A methionine on one of the target's helices was the landmark of this site, with much of the starting nanobody's CDR3 gathered around it. The target was a stress-response A/B barrel domain-containing protein from Pseudomonadota. Nothing here was measured; every structure and every effect on binding was predicted.

Target sequence: MIRQITLIRFKPKVGTDQIQAMTDGFNGLANIIPTVSRFEFGPDLEIREDTWDYALVIDFPGEEALFAYRDHPTHLSFVDRFMPLIDEVARVQYLVE

Starting nanobody (VHH): QWQLVESGGGLVQAGGSLRLSCTASGFILSDKMNAWYRQTAGNEREWVAFISKGGSTDYAKSVKGRFTISRDNAKNTVYLQMNSLKPEDTAVYYCATVQPNRRLGFPQLYWGQGTPVTVSS

Computed backbone of the complex, before any changes:
Amino acid sequence: MIRQITLIRFKPKVGTDQIQAMTDGFNGLANIIPTVSRFEFGPDLEIREDTWDYALVIDFPGEEALFAYRDHPTHLSFVDRFMPLIDEVARVQYLVE
Amino acid sequence: QWQLVESGGGLVQAGGSLRLSCTASGFILSDKMNAWYRQTAGNEREWVAFISKGGSTDYAKSVKGRFTISRDNAKNTVYLQMNSLKPEDTAVYYCATVQPNRRLGFPQLYWGQGTPVTVSS
């Protein structure tokens, strides 16, 4: 499987209501590719400084599922709606069992 | 310069048909996914139909069986054939494709200007 970890840093004026709206949108994305086995997300706990604001973890069975998700029209609509809230993204993809 | 130009919208009676066209310039449409979205006043744009780079198609539940997306690679054009139109299909229809966002690394929607469709009862 391919594990994708995505870290998000929001723009300075992004509030809790906007972050909750994005979180609700992720709930709608969780099932668009039936073969995805892990779809986890949430805001940082703010326990220390110098952390990212939000995390997403997705496990894809392979590259085909990963690209089907990336280019899925529901995912593209989500990106179009919520990308204006986002200042920075960091991303890694690696193999897991 | 990338450009998407929609055409073929207009006024049609319920039960009628329209064919929308979207012609691309500045890039090859078949190298990317293409989609149709629609928007009613005061609402978010909603996905209607999708064609993948490889030619696979999918549709929103509300239009499945009535609308058909297709692509003519020689004309660099994507079509939406809309049959059995209902008043609920009244909207501005937008052609869309993806572009890279190098700063954030997302596939980002790139939009045409839209073509209005009105379905009268």
């Amino acid at each position: 499987m391919i594990r994708q970890i995505t870290l998000i840093r929001f723009k300075p004026k992004v509030g809790t209501d906007q972050i909750q709206a994005m979180t609700d949108g992720f709930n709608g994305l969780a099932n668009i590719i039936p073969t995805v086995s892990r779809f986890e997300f949430g805001p940082d706990l703010e326990i220390r400084e110098d952390t990212w604001d939000y995390a997403l973890v997705i496990d894809f069975p392979g590259e085909e599922a990963l690209f089907a998700y990336r280019d899925h029209p529901t995912h593209l609509s989500f990106v179009d709606r919520f990308m204006p809230l986002i200042d920075e993204v960091a991303r890694v993809q690696y193999l897991v069992e | 310069q990338w450009q998407l130009v929609e055409s073929g919208g207009g006024l049609v009676q319920a039960g009628g048909s329209l064919r929308l066209s979207c012609t691309a310039s500045g890039f090859i449409l078949s190298d990317k996914m293409n989609a149709w979205y629609r928007q009613t006043a005061g609402n978010e744009r909603e996905w209607v139909a999708f064609i993948s780079k490889g030619g696979s198609t999918d549709y929103a539940k509300s239009v499945k069986g009535r609308f058909t997306i297709s692509r003519d690679n020689a004309k660099n054009t994507v079509y939406l054939q809309m049959n059995s139109l209902k008043p609920e299909d009244t909207a501005v229809y937008y052609c869309a494709t993806v572009q890279p966002n190098r700063r954030l690394g997302f596939p980002q929607l790139y939009w045409g200007q839209g073509t209005p469709v009105t379905v009268s009862s």

Numbering runs sequentially along each chain and follows no antibody scheme. The methionine, target M83, lay with V79, I86 and V89 in a hydrophobic patch, while the binder's W47 and F50 rested on target P73. Each mutant was made from the best binder so far, the incumbent.

## Mutant 1: L104V, P107A, L109V

These edits trimmed CDR3. L104 had touched target M83, I86, E88 and V89, its backbone bonding to R91; P107 had met target R70 and L76, and L109 target L76 and D80. The predicted hold became far looser, and the starting design stayed. No reliable pose emerged. Lost hydrophobic surface was a plausible cause, though no single edit could be blamed.

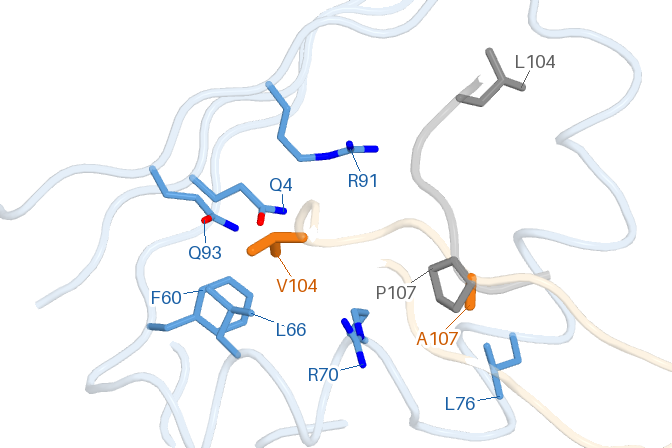
L104V and P107A laid onto the earlier pose near target R70, L76 and R91, with old side chains gray, new ones orange and target residues blue. Dashes in these pictures mark polar contacts in a single prediction; the text goes by what most predictions agree on, which may be fewer bonds.

## Mutant 2: P107R

Arginine replaced the CDR3 proline that lay against target R70 and L76. With P107R in the sequence, predicted affinity was higher, and this became the incumbent. R107 formed a salt bridge with target D71 and still leaned on R70, so the ion pair probably outweighed the nearby like charge. Elsewhere, the binder's G105 and W111 gained hydrogen bonds to target R91 and D80, respectively.

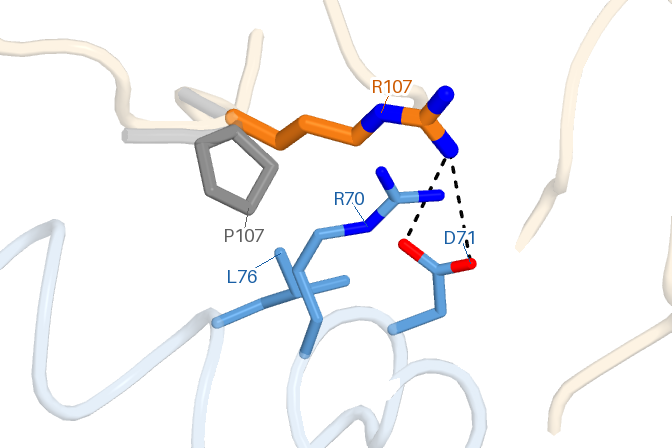
P107R with target R70, D71 and L76.

## Mutant 3: Q108L

Leucine replaced Q108, which had rested on target M83. This mutant was predicted to engage the target far less strongly than the incumbent and was dropped. It had no dependable pose, so contacts could not explain why a hydrophobic residue fared so poorly beside a methionine.

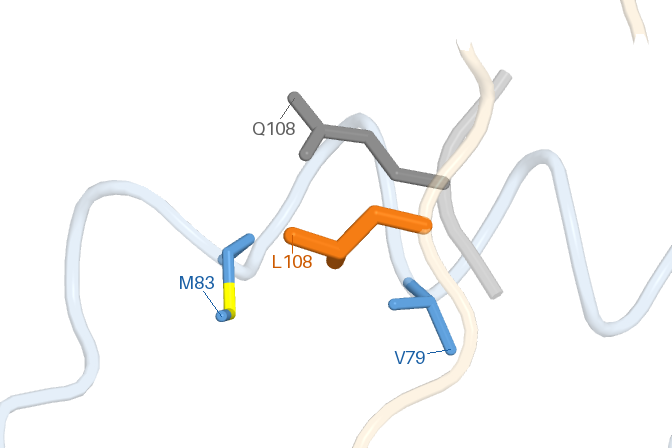
Q108L with target V79 and M83.

## Mutant 4: N101F, R107D, Q108I

In CDR3, N101 and Q108 had touched target M83, and R107 had paired with target D71. When these edits were introduced, predicted binding was greatly weakened, and the incumbent stood. The complex could not be placed with confidence. An aspartate facing target D71 should be repelled, but either hydrophobic edit might also have contributed.

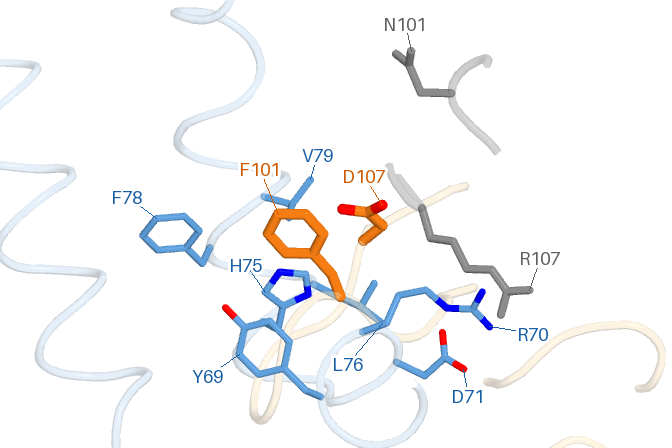
R107D and N101F laid onto the earlier pose near target R70, D71, L76 and V79.

## Mutant 5: F106D

Aspartate replaced the CDR3 phenylalanine seated among target V79, M83, I86 and V89. Carrying F106D, the nanobody was expected to bind far less readily, and the edit was discarded. No trustworthy pose remained. The likely cost was exchanging an aromatic ring for a short, charged group that would have to shed water against a nonpolar surface.

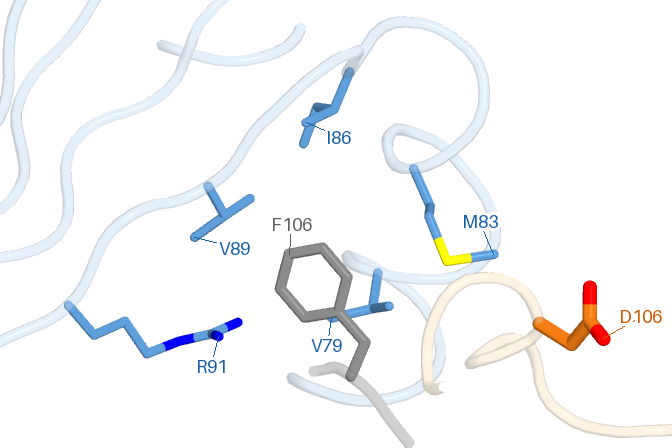
F106D laid onto the earlier pose among target V79, M83, I86 and V89.

## Mutant 6: N101Y, R103L, F106Y

N101 had touched target M83, R103 had bonded to the backbone of target D87, and F106 had occupied the hydrophobic patch. Together these CDR3 edits disfavored predicted binding and were not kept. Y101 had no stable partner, and L103 lay on target M83. Y106 reached target H75 and hydrogen-bonded to R91 but left I86 and V89. The hydroxyl may have drawn the ring out of its seat, although its effect was not isolated.

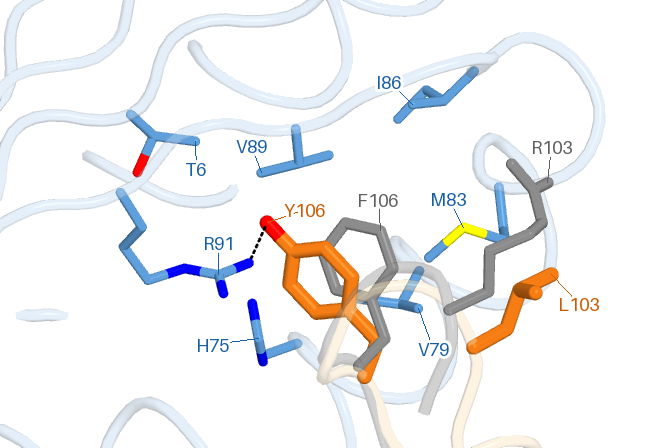
F106Y and R103L with target H75, V79, M83, I86, V89 and R91.

## Mutant 7: V98L, L104D

V98, at the start of CDR3, had touched target L76, while L104 had covered target M83, I86, E88 and V89. The pair of edits left the modelled hold far looser, and the incumbent remained. There was no convincing pose to inspect. A carboxylate among hydrophobic residues and beside target E88 seemed unfavorable, but crowding by the larger L98 was also possible.

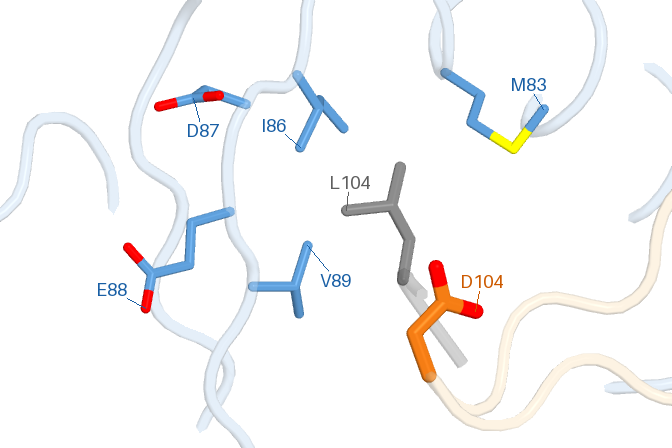
L104D with target M83, I86, D87, E88 and V89.

## Mutant 8: S30E, K53E, V98A

Neither S30 in CDR1 nor K53 in CDR2 had held a lasting contact, whereas V98 had met target L76. Once these edits were in, computed affinity rose, and all were carried forward. E30 stayed free, E53 approached the like-charged target D71, and A98 still reached target L76. The binder's M33 gained contact with target P73, and its W47 bonded to target T74. These small shifts did not clearly explain the gain.

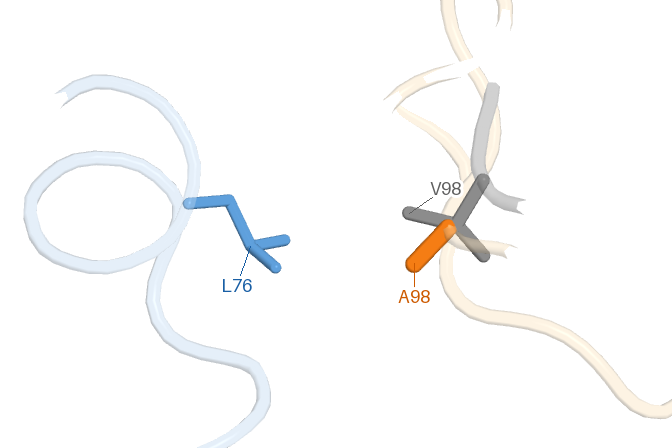
V98A with target L76.

## Mutant 9: M33K, F106W, Q108Y

M33 in CDR1 had lain on target P73 and L76, F106 in the hydrophobic patch, and Q108 on target M83. In the prediction, this mutant engaged the target far less strongly than the incumbent, and it was set aside. Yet K33 formed a salt bridge with target D71, Y108 retained target M83, and W106 kept the patch apart from M83. The bigger rings may have fitted poorly, but the contacts hardly accounted for so large a loss.

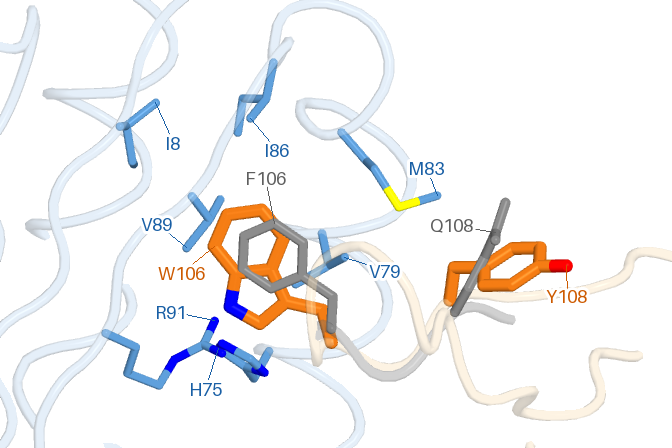
F106W and Q108Y with target V79, M83, I86 and V89.

## Mutant 10: M33L, A98V, R107P

M33 had touched target P73 and L76, A98 target L76, and R107 target R70 and D71. With leucine at 33 and the starting residues restored at 98 and 107, predicted binding was weakened, so the incumbent held. L33 only grazed target D71, V98 met target L76, and P107 resumed its original contacts. Losing the salt bridge probably contributed, consistent with the earlier effect of P107R alone.

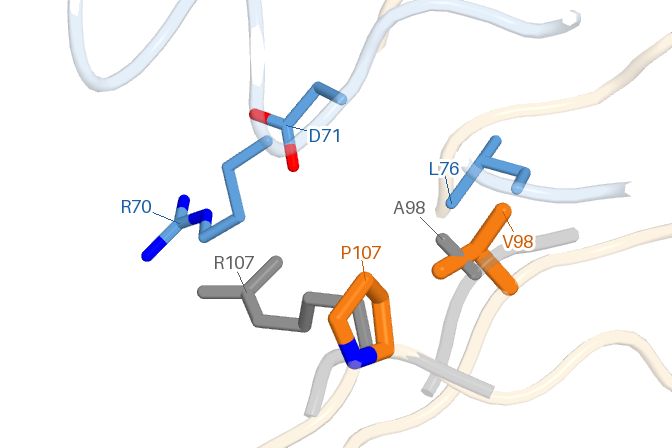
R107P and A98V with target R70, D71 and L76.

## Mutant 11: M33S, Q108G

Both edits removed bulk, from M33 against target P73 and L76 and from Q108 against target M83. The nanobody was now expected to bind more readily and became the incumbent. S33 hydrogen-bonded to target D71, and G108 made no persistent contact. The binder's F50 spread onto target A68, D71 and H72, while its Y37 and W47 lost their hydrogen bonds. Smaller side chains apparently let the binder settle differently, though the credit could not be divided between them.

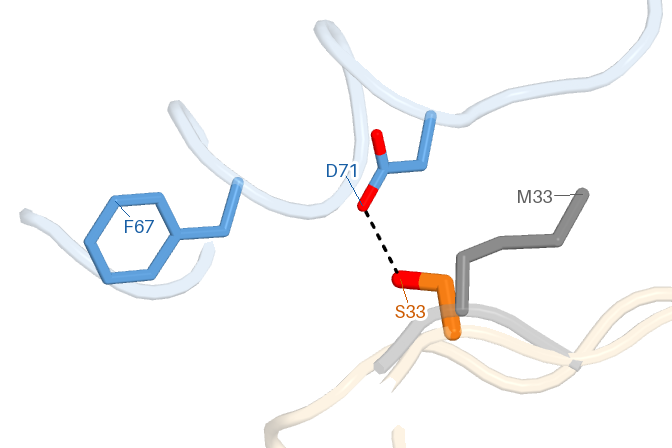
M33S near target F67 and D71, with the old binder laid onto the new pose.

## Mutant 12: L104K

Lysine replaced L104, which by now lay along target I86, D87 and V89 with its backbone bonded to R91. The edit disfavored modelled binding and was rejected. K104 found no steady partner despite the acidic residues nearby. The binder's R102 also lost target D80 and M83, although its neighbors picked up contacts. This position seemed to need nonpolar packing more than a complementary charge.

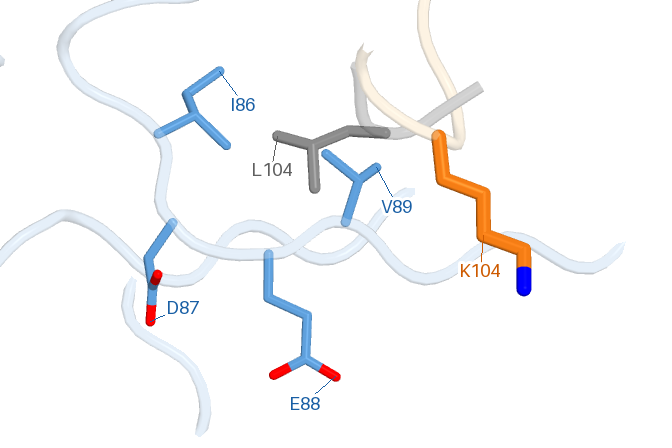
L104K with target I86, D87, E88 and V89.

## Mutant 13: S33L, E53K, R107G

S33 and R107 had both bonded to target D71, and E53 had by now formed a salt bridge with target R70. The predicted effect was a far looser hold, and the incumbent stayed. No credible pose was found. The edits stripped away polar partners of target R70 and D71 all at once, which probably cost the binder an anchor.

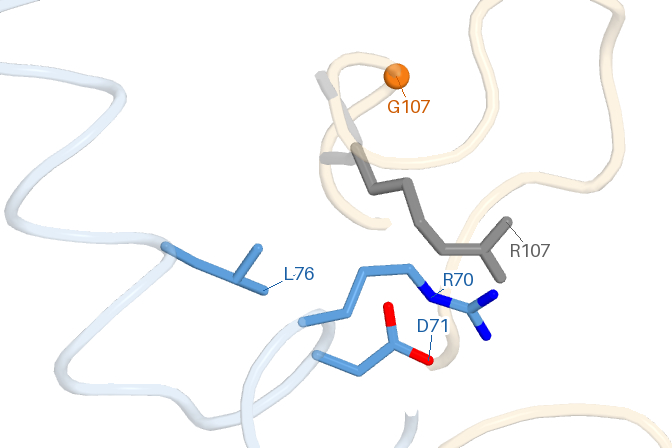
R107G laid onto the earlier pose near target R70, D71 and L76.

## Mutant 14: E53K, A98D, F106W

E53 had paired with target R70, A98 had rested on target D71, and F106 had filled the hydrophobic patch. With these edits present, predicted affinity was far lower, and none was kept. The pose was too uncertain to read. Both new charges would have faced like charges, and tryptophan added bulk, so several causes were possible.

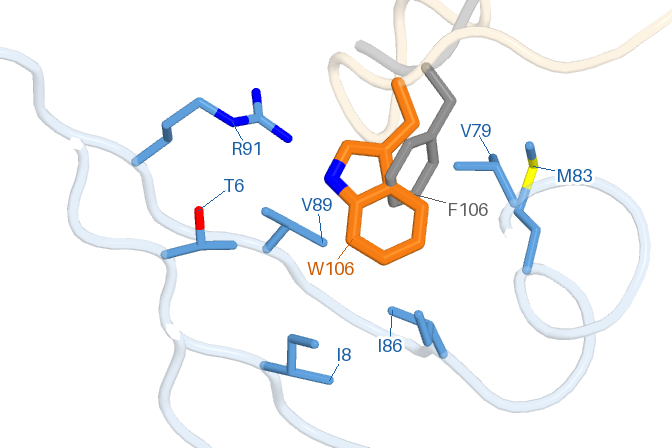
F106W with target V79, M83, I86 and V89.

## Mutant 15: D58R, R102Y, R107H

D58 in CDR2 had hydrogen-bonded to target H72, while R102 and R107 had formed salt bridges with target D80 and D71, respectively. This mutant was computed to engage the target far less strongly than the incumbent and went no further. It gave no reliable pose. Neither tyrosine nor a mostly neutral histidine would be likely to replace an arginine's ion pair, and the reversed charge at 58 may have added to the loss.

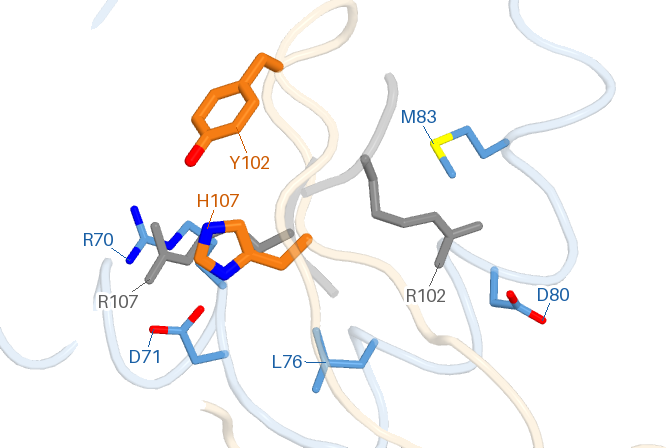
R107H and R102Y with target R70, D71, D80 and M83.

## Mutant 16: S33N

Asparagine replaced the CDR1 serine that had hydrogen-bonded to target D71. When S33N was introduced, predicted binding was greatly weakened, so serine stayed. N33 held no regular contact, the binder's F50 left target A68, D71 and H72, and its Y37 returned to target P73 and S77. Even a modestly larger polar residue seemed to undo the seating seen with serine.

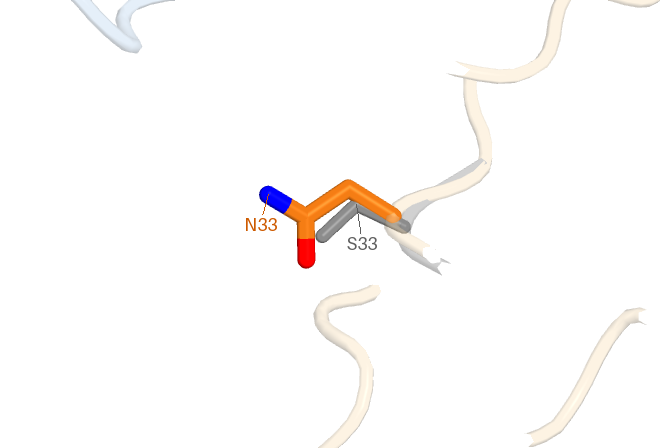
S33N with the old binder laid onto the new pose and no target residue near enough to draw.

## Mutant 17: S33Y, D58T, R107W

S33 and R107 had held target D71, and D58 had bonded to target H72. With these edits the nanobody was expected to bind far less readily, and the incumbent was retained. The pose shifted. Y33 still hydrogen-bonded to target D71, but T58 lost its partner, W107 lay on target L76, and the binder's F50 again left target A68, D71 and H72. A hydrogen bond from position 33 was apparently not enough without the surrounding fit.

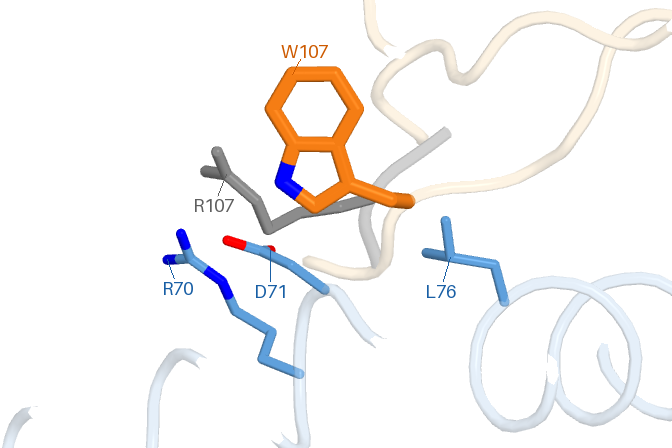
R107W with target R70, D71 and L76.

## The final design

The best design was mutant 11, predicted to bind far better than the start and modelled with a confident interface. It carried S30E, M33S, K53E, V98A, P107R and Q108G.

Final sequence: QWQLVESGGGLVQAGGSLRLSCTASGFILEDKSNAWYRQTAGNEREWVAFISEGGSTDYAKSVKGRFTISRDNAKNTVYLQMNSLKPEDTAVYYCATAQPNRRLGFRGLYWGQGTPVTVSS

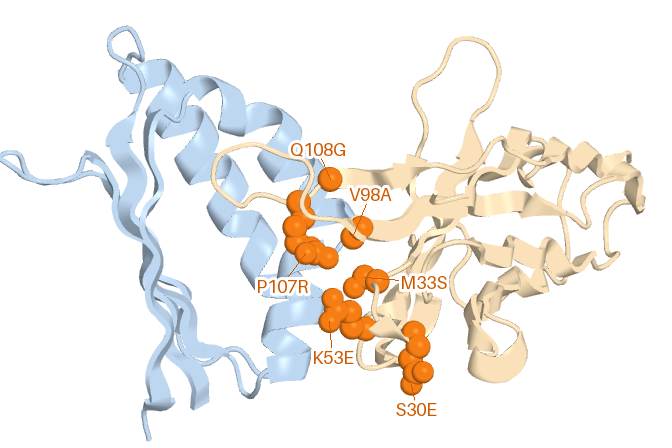
The whole final complex, with the target pale blue, the binder pale orange and side chains that differ from the start as orange spheres.

The predictions favored a binder that paired hydrophobic packing with a polar anchor. The patch around target V79, M83, I86 and V89 was best served by the binder's F106 and L104. Target D71 was best met by arginine at 107 and a small serine at 33, with the binder's F50 lying across target A68 and D71 to P73. Binder E53, D58 and R102 supplied partners for target R70, H72 and D80, respectively, and small residues sat at 98 and 108, though none of these choices was tested alone.

The clearest things to avoid, each shown by a single edit, were aspartate at 106, lysine at 104, leucine at 108 and asparagine at 33. More tentatively, since the evidence came from combined edits, the predictions also disfavored larger rings at 106, bulky replacements at 33 or 108, and giving up the arginine at 107.